The surface this nanobody covers on its target, a ribosomal L7Ae/L30e/S12e/Gadd45 family protein from Veillonella, is made of a strand, parts of two helices and a few loop residues. The strand offers backbone hydrogen bonds, while the helices present acidic, polar and hydrophobic side chains. All structures here are modeled, so every effect on binding is a prediction rather than a measurement.

Target sequence: MNEDKILNLLGLAQRAGKVISGDFIVEKAIKRKEPKLVLLAGDCAANNEKKYTQLAETHQIPFHSIANKEALGTAIGKEVRVVVAVLDDGFAKAILKEIDR

Starting nanobody: QVQLQESGGGLVQAGGSLRLSCAASGNVSPFSKMGWYRQAPGKERELVAGITGGGYAKYADSVKGRFTISRDNAKNTVYLQMNSLKPEDTAVYYCAVYRPGVLGRVENVKYWGQGTQVTVSS

A model of the two together, with the target as the first chain:
Amino acid sequence: MNEDKILNLLGLAQRAGKVISGDFIVEKAIKRKEPKLVLLAGDCAANNEKKYTQLAETHQIPFHSIANKEALGTAIGKEVRVVVAVLDDGFAKAILKEIDR
Amino acid sequence: QVQLQESGGGLVQAGGSLRLSCAASGNVSPFSKMGWYRQAPGKERELVAGITGGGYAKYADSVKGRFTISRDNAKNTVYLQMNSLKPEDTAVYYCAVYRPGVLGRVENVKYWGQGTQVTVSS
Repeated sequence: MNEDKILNLLGLAQRAGKVISGDFIVEKAIKRKEPKLVLLAGDCAANNEKKYTQLAETHQIPFHSIANKEALGTAIGKEVRVVVAVLDDGFAKAILKEIDR
Repeated sequence: QVQLQESGGGLVQAGGSLRLSCAASGNVSPFSKMGWYRQAPGKERELVAGITGGGYAKYADSVKGRFTISRDNAKNTVYLQMNSLKPEDTAVYYCAVYRPGVLGRVENVKYWGQGTQVTVSS
């Protein structure tokens, strides 16, 4: 896995308007089955990881932990972010491919 | 490539304990999800426990409270501590590494170990 490539792809997706972020916003989107991929910061609290793992399993949305809160926020031009979601299938597939690499 | 090497299986009396280990060699991300499956003769392979890179664990109902999954990311190793073993726990136990996706889905397993036999005698 190449984290720099993944974070660059996330930045491109954000600039294309295909990323949402933040705990409340992403949780609501997952319940509506809108995301194609959910990314969680690797340094988040265990209860956040449990929450999003359960949500992702319930709604059959791909989910992966990556990087850290600062790196996620920086990648999308925002403050520290615990969770981000990719709404576009093309970006999601490209990111998953880099994670699986 | 990733190669998985299980160890720690064997014969144990009911009520006993075993600790399984699975060492992964190759490029395993500290964020990769890992798990343990088991297959008894004539049955389908079933999830026993899964764990995320961050340590969130999930268990089959049949093993909750008796088995504990853990991982050591520095050693690329996942463990299964099996306590209060019962004859129905007898199976071949398989280590698994998942491709990115939903935890615990057998169709998302990217790499399997060869399996280690656990036999629990009454």

Residues are numbered sequentially along each chain, not by an antibody scheme. In the starting binder's CDR1, F31 rests against target G42, S65, I66 and A67, and K33 hydrogen-bonds to the backbone of target F63. In CDR2, T52, Y56 and K58 meet the target helix bearing E49, T53 and E57. In CDR3, R99, P100 and K110 gather around target D100, while V102 contacts target E57 and Q60. This design is the first baseline, and a candidate replaces the baseline only if it is predicted to bind better.

The predicted outcome of V102T is a loss of binding. Threonine is about the size of the valine that lies against target E57 and Q60, but it trades a methyl group for a hydroxyl, which may be costly to shield from water. The candidate has no reliably modeled placement on the target, so that reason is tentative.

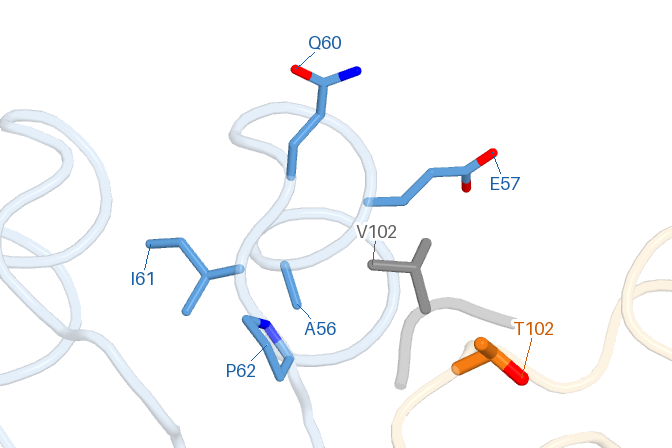
V102T near target E57, Q60 and P62, with the old side chain gray, the new one orange and target residues blue. Dashes in these pictures mark polar contacts in a single prediction; the text counts only contacts that most of the models share.

Versus the baseline, T52S/L103F is expected to be the weaker binder. Binder T52 hydrogen-bonds to and leans on target E49, while L103 only grazes target T53 and E57. Serine keeps the hydroxyl but loses a methyl group, and phenylalanine adds bulk. The new complex is uncertain, and the loss cannot be assigned to either substitution alone.

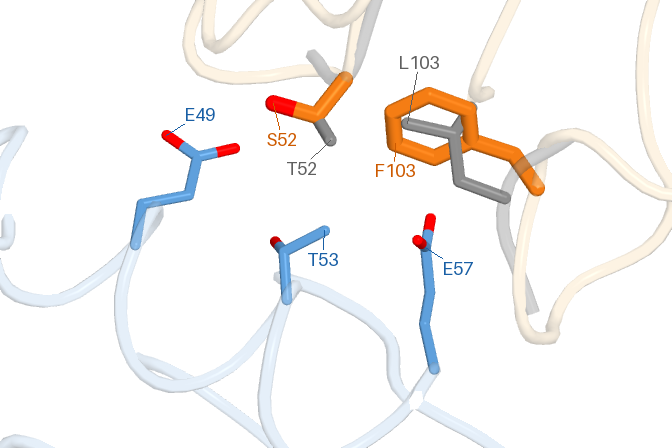
T52S/L103F laid onto the baseline's pose, with target E49, T53 and E57.

If F31R/L103F is made, the nanobody is predicted to bind far better. Binder R31 keeps the old ring's contacts with target G42 and S65 but gives up I66 and A67, and binder F103 merely brushes target T53. Elsewhere, binder Y56 trades target E49 for Q54, P100 leaves target H64, and V102 leaves target E57. Arginine may suit a partly polar site, but these contacts do not explain so large a gain, and neither substitution can take sole credit. Both enter the baseline.

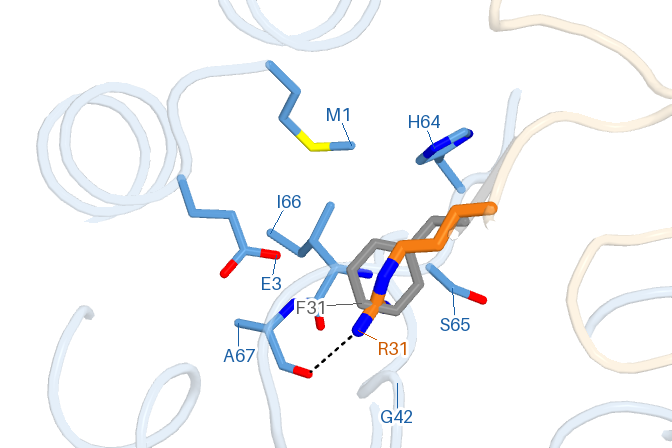
F31R with target G42, S65, I66 and A67.

For V102G, predicted binding improves over the baseline. The valine, now lying against target Q60 and P62, gives way to a glycine that hardly reaches target F63, and binder K33 gains a hydrogen bond to target H64. Removing a branched side chain plausibly lets CDR3 settle against the strand, which could be worth more than the lost packing. G102 is carried forward.

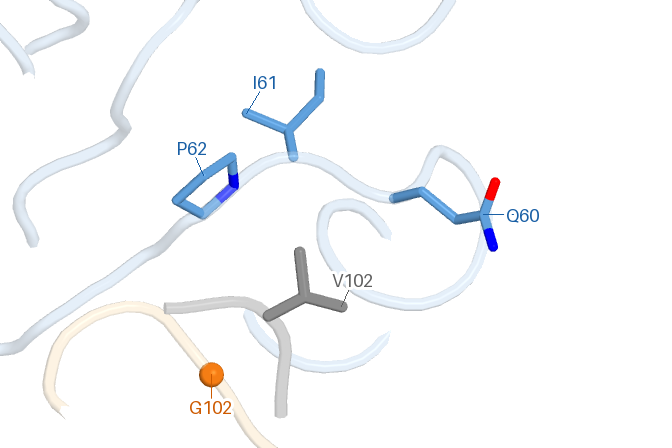
V102G beside target Q60, I61 and P62.

Next comes R31S, and computed binding holds. In the current baseline, the arginine lies along target S65 and I66 and hydrogen-bonds to the backbone of A67. Serine instead forms a hydrogen bond to target H64. One polar contact seems to stand in for the others, so the positive charge appears dispensable. The baseline keeps R31.

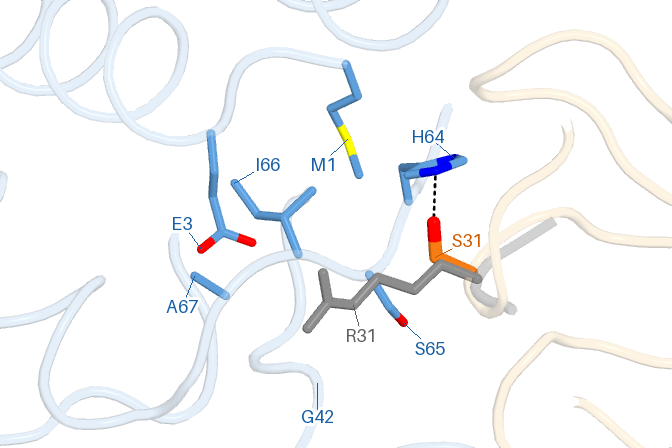
R31S with target H64, S65, I66 and A67.

With G54H introduced, predicted affinity falls sharply. Binder G54 hydrogen-bonds through its backbone to target E49, and the histidine candidate finds no dependable binding arrangement. A backbone contact requires a close approach, which a bulky ring could obstruct.

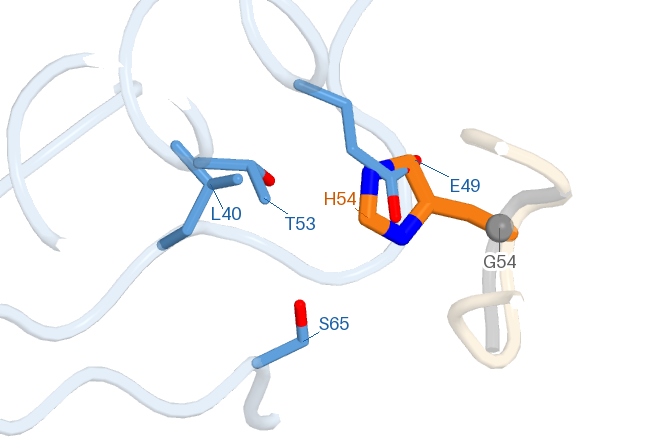
G54H laid onto the baseline's pose, with target L40, E49, T53 and S65.

The modeled outcome of P100H is a large loss of binding. Binder P100 nestles against target I99 and D100, but with histidine the complex is no longer well defined. Proline provides a compact nonpolar surface and restrains the loop, and a larger, more polar residue probably does neither job.

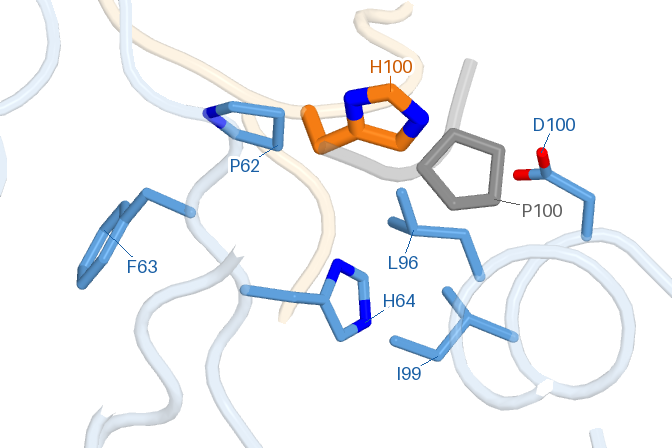
P100H among target H64, L96, I99 and D100.

Against the baseline, G102D is predicted to be much the weaker binder. Glycine makes only glancing contact with target F63, yet aspartate leaves the binder without a convincing placement. Since valine and threonine are also less favorable here, the position seems to benefit from the small size or backbone freedom of glycine.

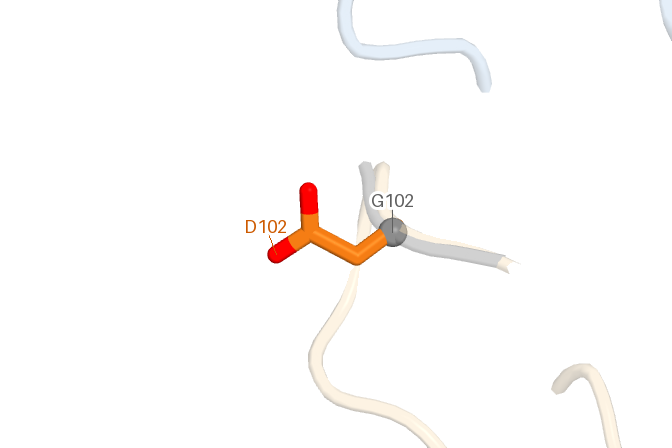
G102D, with no target residue close enough to be drawn.

If N27D is made, the nanobody is expected to bind worse. Binder N27 just reaches target R101, and although an acid might seem a natural partner for that arginine, the aspartate forms no lasting contact. So faint an interaction does not account for the loss.

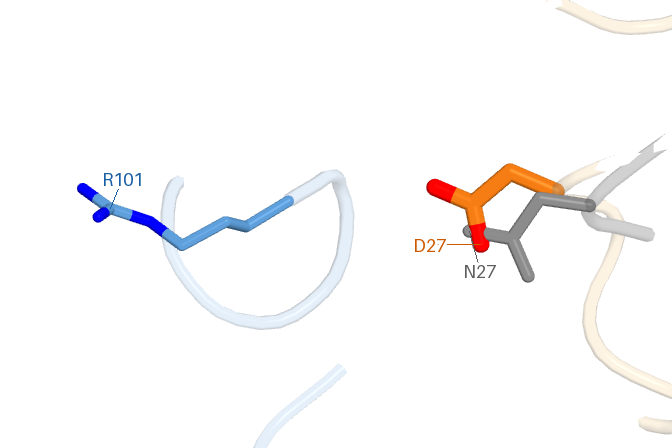
N27D with target R101.

For N27L, predicted binding holds steady. Leucine also lets go of target R101 and finds no other stable partner. This suggests that the contact contributes little, and that the aspartate's penalty has another source, perhaps its charge. The binder retains N27.

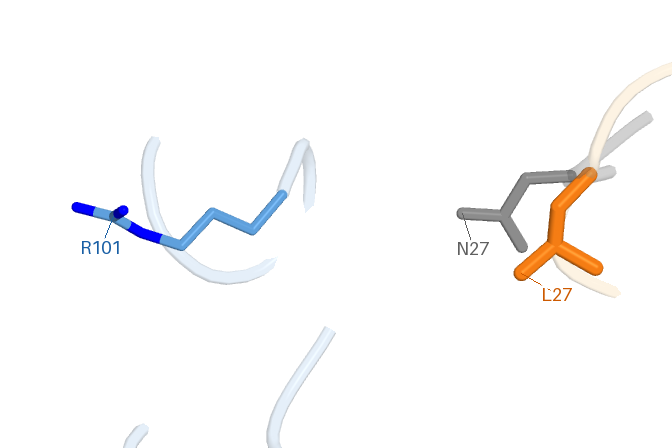
N27L with target R101.

The next substitution is G101F, and modeled binding worsens greatly. Binder G101 makes a backbone-to-backbone hydrogen bond with target F63, whereas phenylalanine rests on target P62. Binder P100 picks up target L96, but K33 loses its hydrogen bond to target H64 and K58 its packing against target E57. The ring appears to disturb the fit along the strand, and the added hydrophobic contact does not compensate.

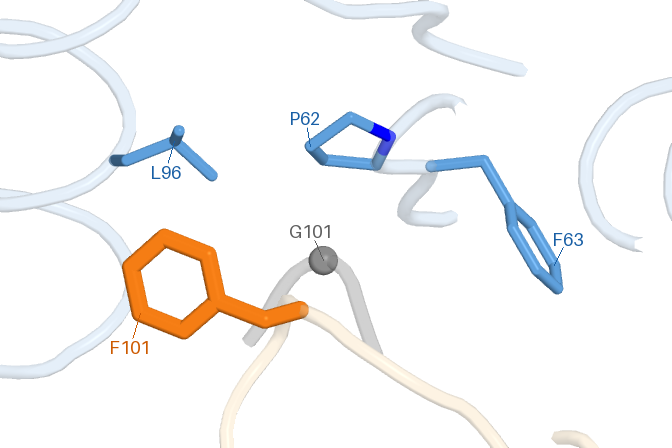
G101F with target P62, F63 and L96.

With R31S/F103M introduced, computed affinity drops steeply. In the baseline, binder R31 contacts target S65 through A67, and F103 now sits against target T53, E57 and F63. The candidate cannot be placed reliably. Because R31S alone is neutral, suspicion falls on F103M or on the combination, as flexible methionine may be a poor replacement for a flat, rigid ring.

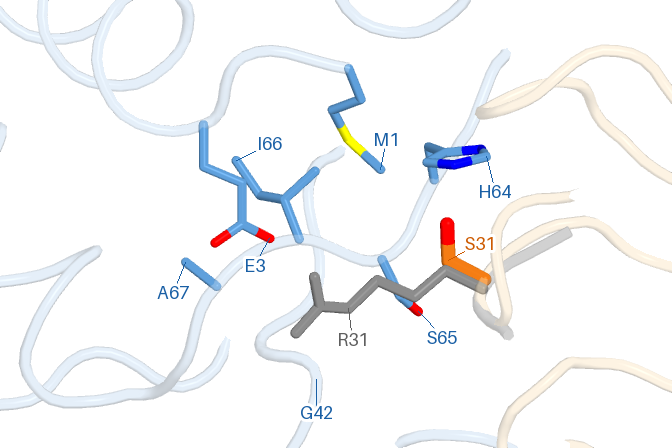
R31S, with the candidate laid onto the baseline's pose, near target H64, S65, I66 and A67.

The expected outcome of G101K/K110D is a severe loss of binding. Binder G101 normally pairs with the backbone of target F63, and K110 forms a salt bridge with target D100. No trustworthy complex emerges for the candidate. Lysine could crowd the strand and aspartate could repel target D100, but the two effects cannot be separated here.

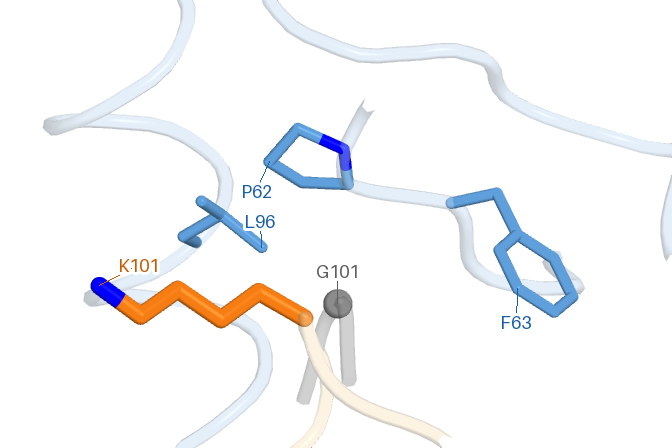
G101K, with the candidate laid onto the baseline's pose, near target P62, F63 and L96.

Compared with the baseline, G54P is predicted to be a far weaker binder. Proline lacks the amide hydrogen that glycine can donate to target E49, and the candidate's position on the target is unresolved. With histidine also failing, this part of CDR2 probably needs both a small residue and an available backbone.

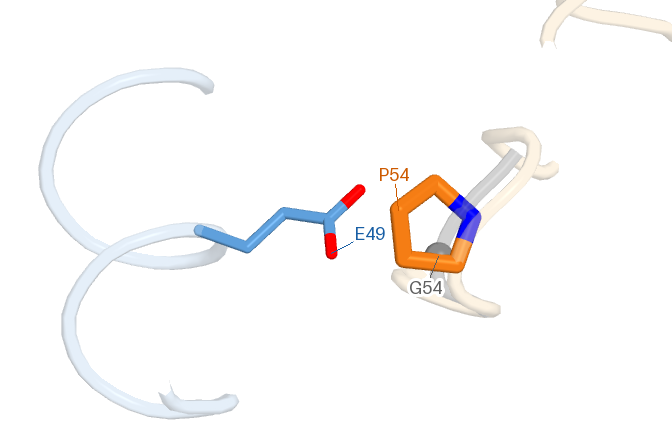
G54P laid onto the baseline's pose, with target E49.

If K110A is made, the nanobody is predicted to bind about equally well. The salt bridge to target D100 disappears, and alanine makes no persistent contact in its place. Salt bridges often yield little net benefit because water competes for both charges, which may be the case here. The baseline keeps K110.

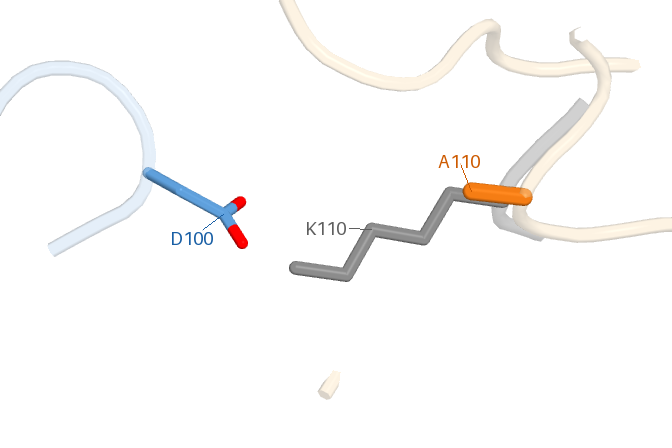
K110A with target D100.

For R31W/P100S, modeled binding deteriorates badly. The substitutions remove the arginine beside target S65 through A67 and the proline against target I99 and D100, leaving no clear bound arrangement. Losing proline is a plausible cause, given P100H, though the bulky tryptophan may also contribute.

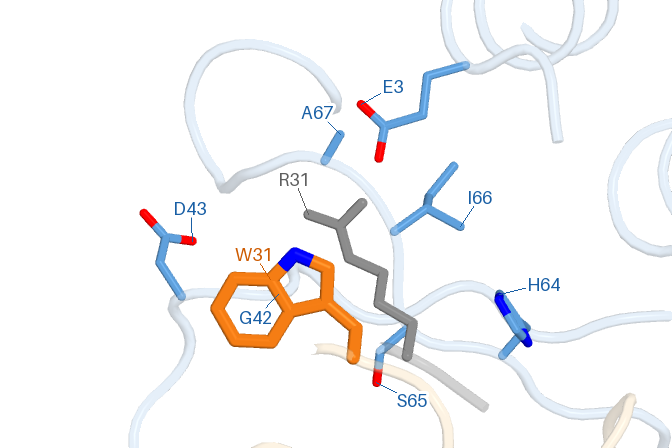
R31W among target G42, D43, S65 and A67.

Next is S29T, and predicted binding improves. Binder S29 only skims target M1, whereas threonine settles against target I99. Its extra methyl group likely gives the isoleucine a small hydrophobic partner without sacrificing the hydroxyl. T29 joins the baseline.

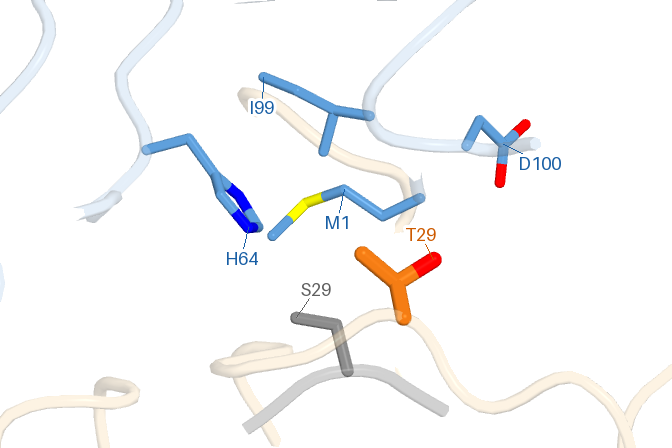
S29T, with the previous binder laid onto the new pose, near target M1, H64, I99 and D100.

With K110Y introduced, expected affinity falls. Tyrosine replaces the salt bridge with a hydrogen bond and packing against target D100. Binder N27 gains a hydrogen bond to that residue's backbone, and R31 gains a salt bridge to target E3 and contact with I66. However, binder T29 leaves target I99, and P30 loses both its contact with target M1 and its backbone hydrogen bond to target H64. Since alanine is tolerated, the cost probably comes from this rearrangement of CDR1 rather than from the missing charge.

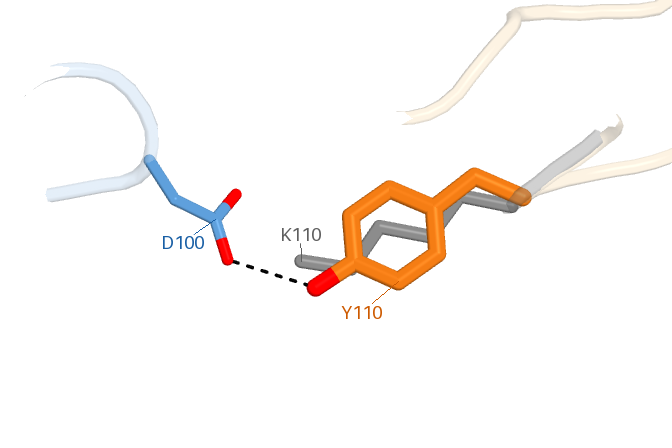
K110Y with target D100.

The computed outcome of K33I is a large loss of binding. Binder K33 lies against target F63 and hydrogen-bonds to its backbone and to H64. Isoleucine, shorter and without an amino group, keeps none of these contacts, and binder F103 also comes away from target E57 and F63. The lysine thus seems to anchor the binder to the strand and support CDR3 packing.

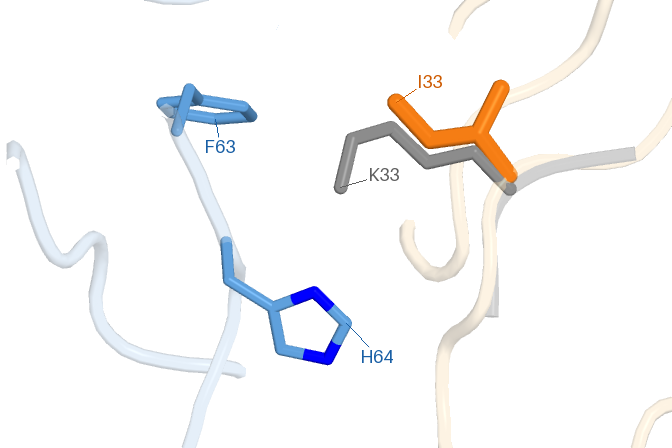
K33I with target F63 and H64.

The best design overall is S29T/F31R/V102G/L103F, which has a confidently modeled interface and is predicted to bind far better than the starting nanobody.

Final sequence: QVQLQESGGGLVQAGGSLRLSCAASGNVTPRSKMGWYRQAPGKERELVAGITGGGYAKYADSVKGRFTISRDNAKNTVYLQMNSLKPEDTAVYYCAVYRPGGFGRVENVKYWGQGTQVTVSS

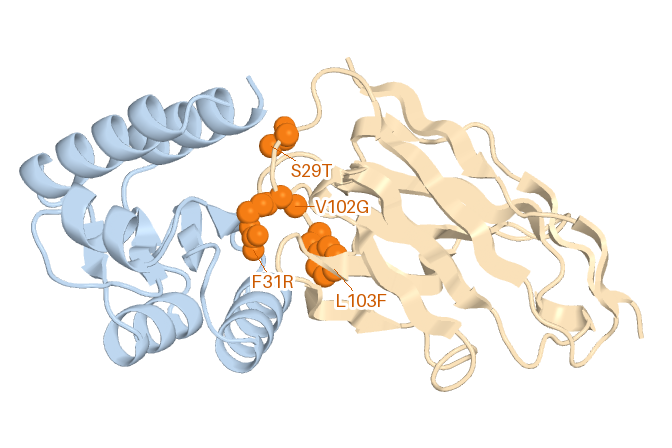
The final complex, with the target pale blue, the binder pale orange and side chains that differ from the start shown as orange spheres.

The predictions favor a binder that fits closely along the target strand at F63 and H64. That means a long hydrogen-bond donor at binder K33, backbone bonds from P30 and G101, and glycine at both 101 and 102. Around this core, they favor compact packing from binder T29 and P100 on target I99, and probably an aromatic ring at binder 103 against target T53, E57 and F63. In CDR2, G54 and T52 hydrogen-bond to target E49, while Y56 and K58 engage target Q54 and E57, though these last two binder positions are untested.

Binder positions 27, 31 and 110 are more forgiving, accepting leucine, serine and alanine respectively. The predictions disfavor replacing the glycines at binder 54, 101 and 102, giving up K33 or P100, and introducing aspartate at 27 or tyrosine at 110. On this surface, extra contacts are not expected to help if they cost hydrogen bonds to the strand.